# Nanobody mutations against PTS sugar transporter subunit IIA

Target, PTS sugar transporter subunit IIA from an Omnitrophica bacterium: MGSKPIARSRIIFKMRLSEYIFENQIIVGLKSKKKKEVLAELLSLLIRLKKISPRSKQKIISALLARERLGSTALGQGIAIPHTRLEIIKKPLIVVGISKQGIDFDSLDGEPVFVIFLILSPKNLEGVHLKILAGISKILRDKYFLNRLKEASKPKQVKELIKAQEKSLGR

Starting nanobody (both chains are numbered sequentially): QVQLQESGGGLVQAGGSLRLSCAASGSDSSFAGMGWYRQAPGKQREFVAISIGFFAEYAGSVKGRFTISRDNAKNTVYLQMNSLEPEDTAVYYCNVLDGDTEYWGQGTQVTVSA

Structure prediction before any mutation:
């Protein structure tokens, strides 16, 4: 075997969303009804878990809102995926939130949001950040899965639904 | 097996425009992400733009000048590059994300003369 294959590059990056989504970073029953308030509610969870400093909360909210102003991450079907990269974030953080009443998140279809994936990533991990966003977008294409998320009653149920959905898509 | 073909590169004067295309072949499946990175001589490959599901992400240096779009029926992503500057000179690589697999094209040269 004297020849080397020419890499036209297929790379398996072996990343699973379930490895970034933890039961204690899931809120079922978000109380906020508006965009800025729900971002604050999700960040408060990360503060309680000591994943971010309380002193960083306003800076992170401002960065999230700056990204939202470039184009809403709530494009329809009751989903929002607010995200940003910041130097103060040391590893990717995902918070999943389920709202029962709906949130006014400036969705492009004008409808309320019920499922939110908040993603915070380090500035220097752009590739990982983009792969997380792509993975979330892929699992959220399934309307049956979305409806089961909206109906979930406990964080453990949300975690298991995400794990099962990722497995059913060939992971 | 998925193969990526970039096209649309070339030589353009500063202030000009180019439109890059990347067609994926060998699969009919919808990809989660399709986008572009670039590499100038002596520099690390850097992110340019990507279309992910319902939205797009851009590098700060190209925001407002470059627009990404895609045609899912053709498995093709486009990068409209306006107001080109000499600093945009690079080999532009198509990048496709699908599940746990990442695909890269061979690259297309973009040269912006002063």
């Amino acid at each position: 075997m004297g020849s080397k294959p020419i890499a036209r590059s297929r790379i398996i990056f072996k990343m699973r969303l379930s490895e970034y989504i933890f039961e204690n970073q899931i809120i079922v029953g978000l109380k906020s009804k508006k965009k800025k308030e729900v971002l604050a509610e999700l960040l408060s969870l990360l503060i309680r878990l000591k994943k971010i400093s309380p002193r960083s909360k306003q800076k992170i909210i401002s960065a999230l809102l700056a990204r939202e102003r470039l184009g809403s991450t709530a494009l329809g079907q009751g989903i929002a995926i607010p995200h940003t990269r910041l130097e103060i974030i040391k590893k990717p953080l995902i918070v999943v939130g389920i709202s029962k009443q709906g949130i006014d998140f400036d969705s492009l279809d004008g409808e309320p949001v019920f499922v939110i994936f908040l993603i915070l990533s380090p500035k220097n991990l752009e590739g990982v950040h983009l792969k997380i966003l792509a993975g979330i977008s892929k699992i959220l294409r399934d309307k049956y899965f979305l409806n089961r998320l909206k109906e979930a009653s406990k964080p453990k149920q949300v975690k298991e639904l995400i794990k099962a959905q990722e497995k059913s898509l060939g992971r | 097996q998925v193969q990526l073909q970039e096209s649309g590169g070339g030589l353009v004067q500063a202030g000009g425009s180019l439109r890059l295309s990347c067609a994926a072949s060998g699969s009919d499946s919808s990809f989660a992400g399709m986008g572009w990175y670039r590499q100038a001589p002596g520099k690390q490959r850097e992110f340019v733009a990507i279309s992910i599901g319902f939205f797009a992400e851009y590098a700060g240096s190209v925001k407002g000048r470059f627009t990404i779009s895609r045609d899912n029926a053709k498995n093709t992503v486009y990068l409209q590059m306006n107001s080109l500057e000499p600093e945009d000179t690079a080999v532009y690589y198509c990048n496709v994300l699908d599940g746990d697999t990442e695909y890269w094209g061979q690259g297309t040269q973009v040269t912006v003369s002063a």

Every structure and outcome here comes from computation, not from an assay.

## F54I and D100S

Q: Would F54I with D100S tighten or loosen the predicted grip on the target?

A: Loosen it, so the starting design stays. In CDR2, I54 keeps target L75 and adds L108. In CDR3, S100 trades packing on target I12 and a backbone hydrogen bond with F13 for contact with M15. Binder E102 also loses its backbone bond to target I11. These losses may outweigh the gains.

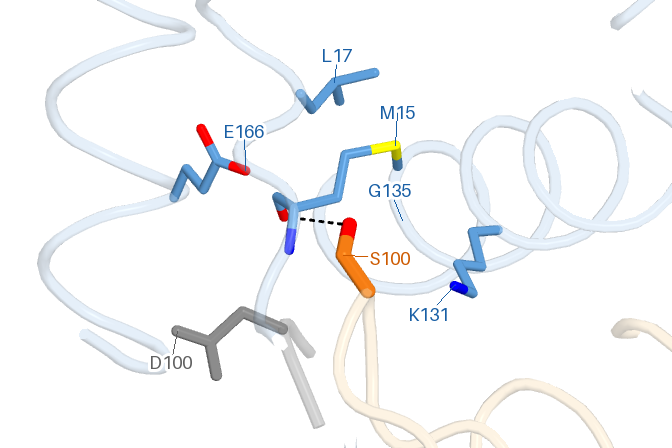
D100S near target M15 and K131, with the old binder overlaid on the new pose (old side chain gray, new orange, target blue). Throughout, dashed lines are the polar contacts of just the one model drawn; the text follows the consensus of the predictions, so the two can differ.

## S29F, F54G, D100L and T101D

Q: Indicate whether S29F, F54G, D100L and T101D together raise, lower or preserve predicted binding.

A: They raise it, and this variant becomes the current lead. The pose shifts, and L100 settles against target M15, R16, K131, G135 and R171, where leucine plausibly suits the methionine and the greasy stems of the basic residues. Binder D101 swaps packing on target R10 for a salt bridge with R171. Binder G54 largely releases target L75, and position 29 in CDR1 still makes no steady contact. No single mutation can take the credit.

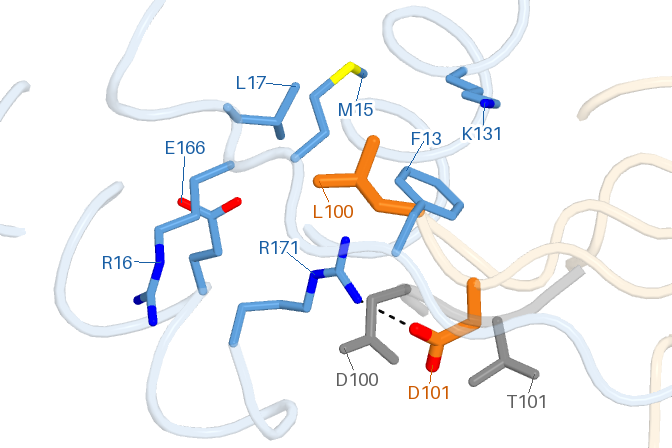
D100L and T101D with target M15, R16, K131 and R171.

## I52P, G53L, G99A and L100S

Q: Do I52P, G53L, G99A and L100S give better predicted affinity than the current lead has?

A: No, far poorer, and no reliable pose emerges. Binder I52 had rested on target L133, and serine cannot fill the space that binder L100 occupied. Proline and the loss of two glycines may also distort the loops.

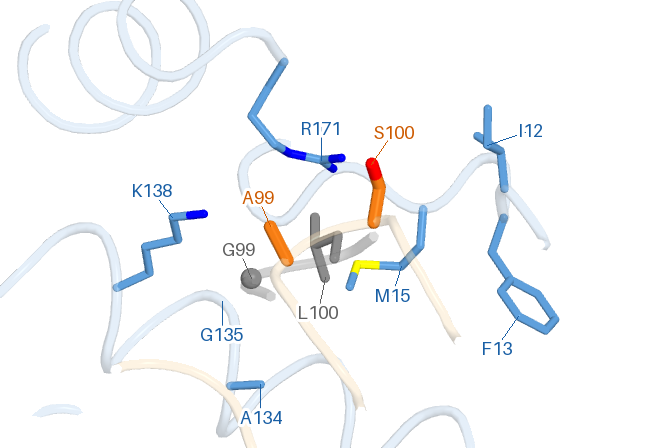
L100S and G99A near target M15, G135 and K138.

## S30N

Q: Would S30N tighten or loosen the modelled grip?

A: Neither, likely, and serine stays. Neither residue makes steady target contact from this CDR1 position, so a polar swap probably matters little.

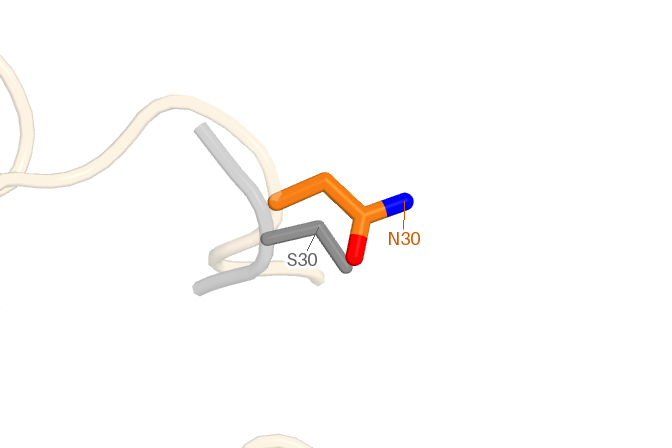
S30N, with no target residue close enough to draw.

## F31T, D98L, L100Y and E102S

Q: Are F31T, D98L, L100Y and E102S expected to raise, lower or preserve binding?

A: Lower it. In a shifted pose, binder Y100 gains hydrogen bonds to target L17 and E166, while binder T31 keeps target R141 and adds K138. However, two salt bridges vanish: binder D98 to target K138, and binder E102 to target K131. Losing them probably costs more than the new contacts return.

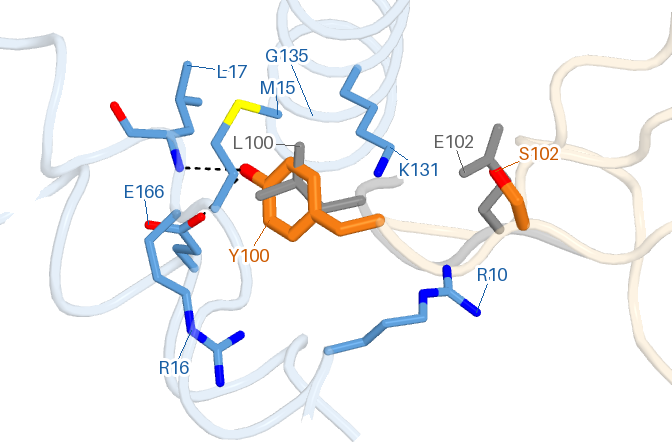
L100Y and E102S near target L17, K131 and E166.

## D101F

Q: Does D101F improve on the current lead's predicted affinity?

A: No, it is about equal, so aspartate stays. Binder F101 gives up the salt bridge with target R171 and lies against R10. Binder L100 loses target M15 and K131 but gains a backbone bond with F13. The bridge appears replaceable.

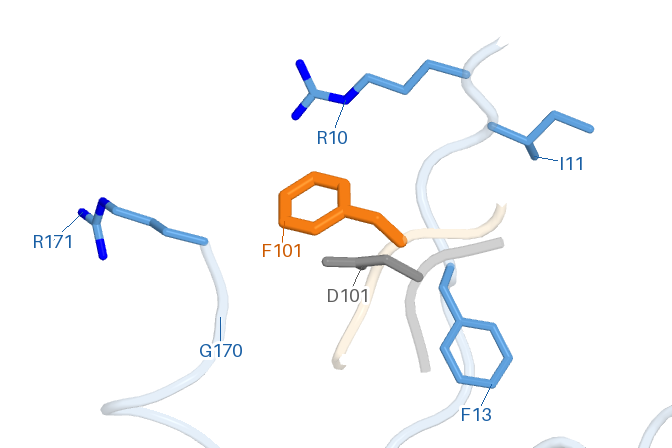
D101F near target R10 and R171.

## E57R and L97I

Q: Would E57R with L97I tighten or loosen the computed grip?

A: Loosen it greatly, leaving no dependable pose. Binder E57 had a salt bridge with target R67 and a hydrogen bond to H83, so arginine likely brings repulsion. Isoleucine's branching may also disturb the fit of binder residue 97 on the target helix bearing L130, K131 and A134.

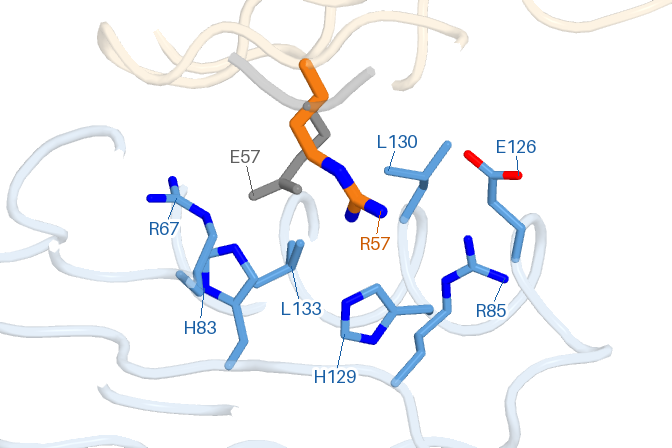
E57R near target R67, H83 and L130.

## E57D and D98T

Q: Indicate whether E57D with D98T raises, lowers or preserves modelled binding.

A: It lowers it. The pose shifts, and binder D57 keeps both polar bonds but, being shorter, no longer packs against target R67, H83 or L130. Neutral binder T98 loses the salt bridge with target K138. Either loss could be responsible.

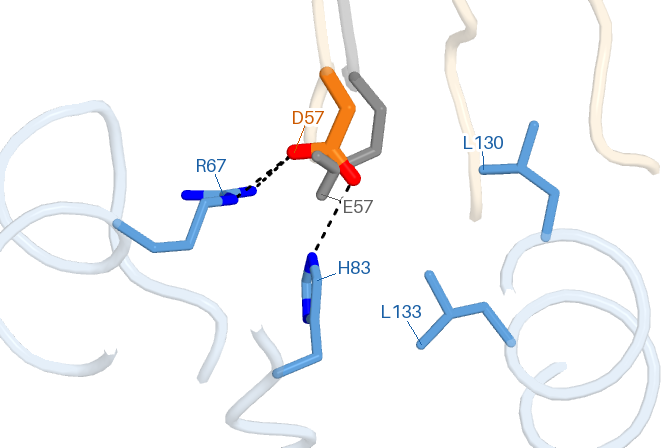
E57D with target R67, H83 and L130.

## G53V

Q: Does G53V give better predicted affinity than the current lead has?

A: No, poorer. Both residues only graze target L75. Binder E57 stops packing on target R67, but that also happens with D101F at no net cost, so contacts explain little. CDR2 may need a backbone shape that glycine allows.

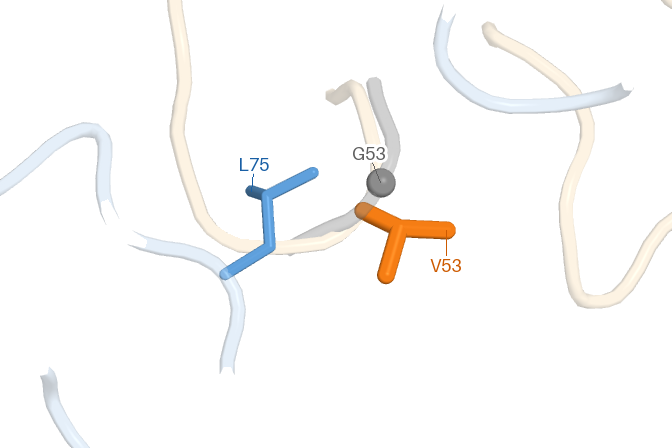
G53V beside target L75.

## G99L and E102L

Q: Would G99L with E102L tighten or loosen the predicted grip?

A: Loosen it sharply. Where glycine only skimmed the target helix, binder L99 presses on target K138 and L169. Binder L102 trades its salt bridge with target K131 for contact with I12. The pose shifts and binder L100 loses target M15 and K131, suggesting that the added bulk displaces CDR3.

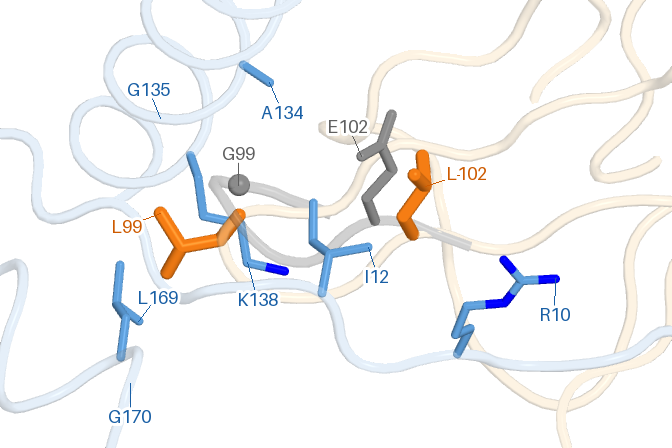
G99L and E102L near target I12, K138 and L169.

## G53Y, L97Y, D101Y and Y103Q

Q: Should G53Y, L97Y, D101Y and Y103Q raise, lower or preserve computed binding?

A: Lower it, by a wide margin. Binder Y53 reaches target L75, S137 and L140, while binder Y101 and Q103 meet target R10. But the pose moves: binder Y97 exchanges target L130 for F13, the bridge to target R171 disappears, and binder L100 loses target M15 and K131. The large rings may gain contacts at the expense of fit.

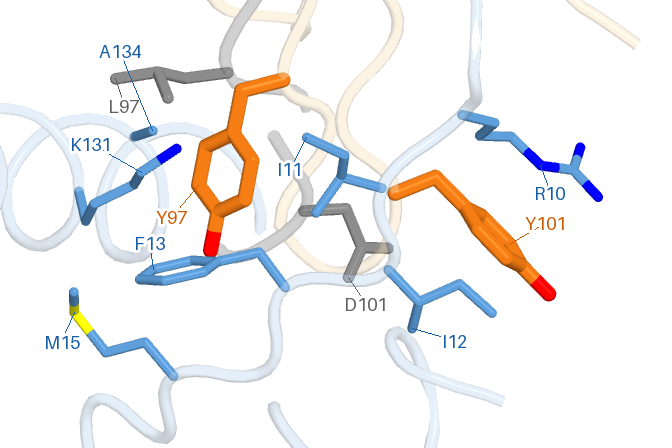
L97Y and D101Y near target R10, F13 and K131.

## I52V, F55N, A56M and D98R

Q: Do I52V, F55N, A56M and D98R improve predicted affinity?

A: No, it is far poorer, with no trustworthy pose. Binder I52 and F55 had covered target L133, with F55 also on L75 and H83. Smaller valine and polar asparagine probably weaken that cover. Binder R98 would put a positive charge by target K138, and M56 adds bulk near target R67.

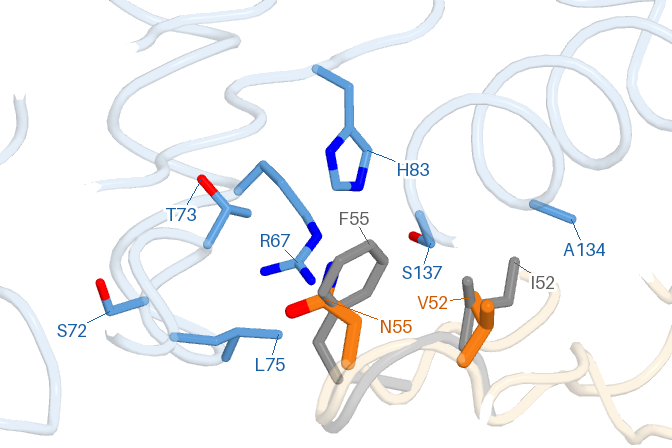
F55N and I52V, overlaid on the earlier design's pose, near target L75, H83 and A134.

## D98W and Y103L

Q: Would D98W with Y103L tighten or loosen the modelled grip?

A: Loosen it. Binder W98 lies against target K138 but cannot pair with its charge. Binder position 103 goes from no steady contact to brushing target R8, so the lost salt bridge is the likelier cause.

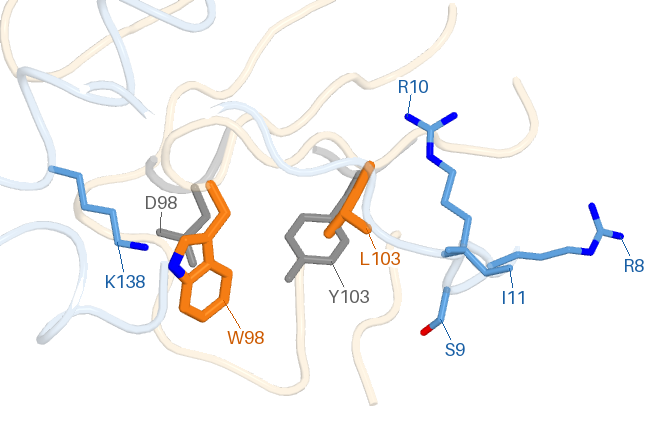
D98W and Y103L near target K138 and R8.

## G54V and D98Y

Q: Indicate whether G54V with D98Y raises, lowers or preserves predicted binding.

A: It lowers it. Binder V54 gains packing on target L75, while binder Y98 replaces the salt bridge to target K138 with packing alone. Again, an aromatic ring seems a poor substitute for the acid, though valine may contribute.

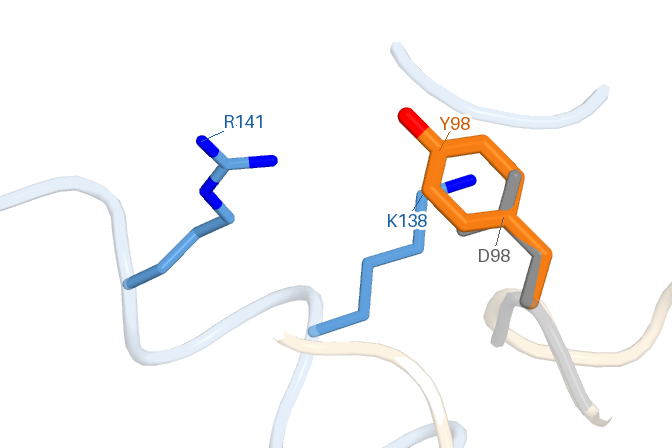
D98Y near target K138 and R141.

## F55L

Q: Does F55L give better predicted affinity than the current lead has?

A: Yes, better, and it is carried forward. Binder L55 keeps target L75 and H83 and trades L133 for T73, while binder I52 gains target A134. A smaller side chain that is still hydrophobic may let CDR2 sit more snugly.

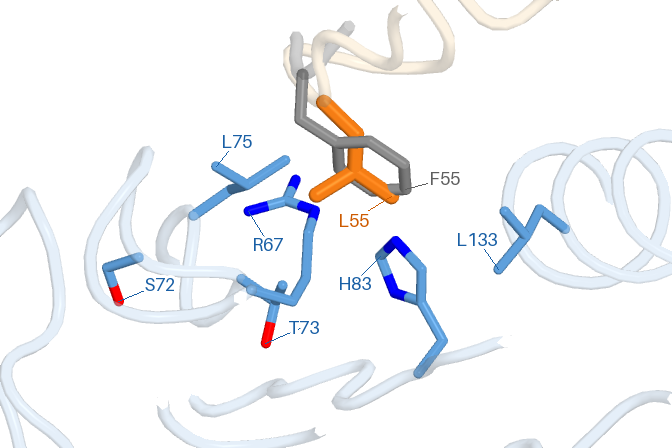
F55L among target T73, L75, H83 and L133.

## F31Y, L97Q, D98S and L100I

Q: Would F31Y, L97Q, D98S and L100I tighten or loosen the computed grip?

A: Loosen it greatly. Binder Y31 keeps phenylalanine's contacts with target S137 and R141, so the trouble probably lies in CDR3. Polar Q97 hardly reaches target L130, K131 or A134. Binder S98 offers target K138 a backbone hydrogen bond instead of a salt bridge, and binder I100 loses target K131.

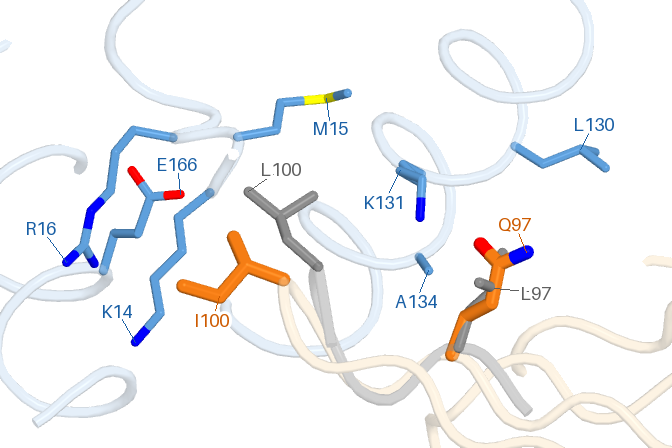
L100I and L97Q near target M15, L130, K131 and A134.

## F31P and A32P

Q: Are F31P and A32P expected to raise, lower or preserve binding?

A: Raise it, and both are kept. Binder P31 gives up a backbone bond to target S137 and most contact with R141. But the pose shifts, and binder P32 packs on target K138 and R141, where alanine had no steady contact. Binder S30 gains a backbone bond to target R141, and binder I52 gains target L130. The prolines may stiffen CDR1 in a useful shape, although binder R70 now sits near the like charge of target R141.

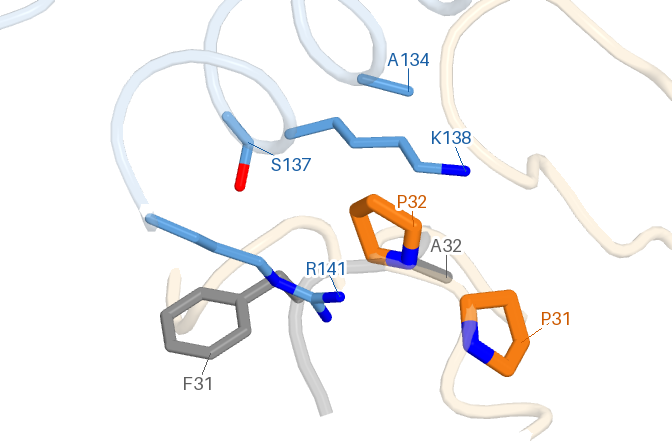
A32P and F31P near target S137, K138 and R141.

## What this target wants

The best design overall: QVQLQESGGGLVQAGGSLRLSCAASGSDFSPPGMGWYRQAPGKQREFVAISIGGLAEYAGSVKGRFTISRDNAKNTVYLQMNSLEPEDTAVYYCNVLDGLDEYWGQGTQVTVSA

It carries S29F, F31P, A32P, F54G, F55L, D100L and T101D, and is predicted to bind far better than the start.

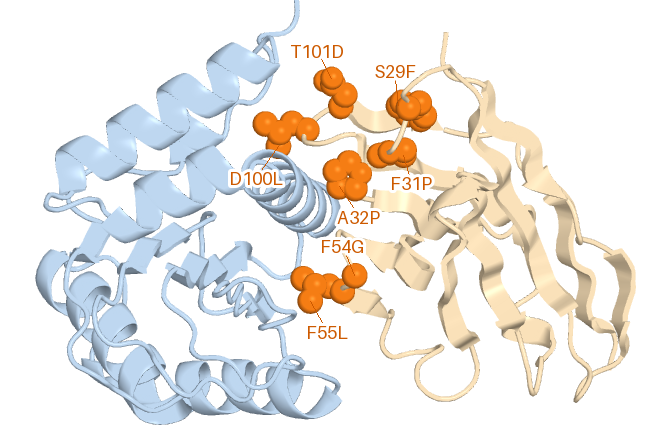
The final complex, with the target pale blue, the binder pale orange and the changed side chains as orange spheres.

The predictions favor hydrophobic cover of the target helix around L130 and A134, supplied by binder F47, I50, I52 and L97. They also favor leucine at binder position 55, against target T73 and L75, and at position 100, against target M15, R16 and K131. The proline pair at binder 31 and 32 suits the surface near target K138 and R141.

Around this core, the models prefer acids facing basic residues: binder E57 with target R67, binder D98 with target K138, and binder E102 with target K131. The acid at binder 101 appears optional.

The predictions argue against neutralizing or reversing those three main charges, putting polar residues at binder 55, 97 or 100, and enlarging binder G53 or G99. Of these warnings, only the one at G53 rests on an isolated mutation; the rest are inferred from combinations.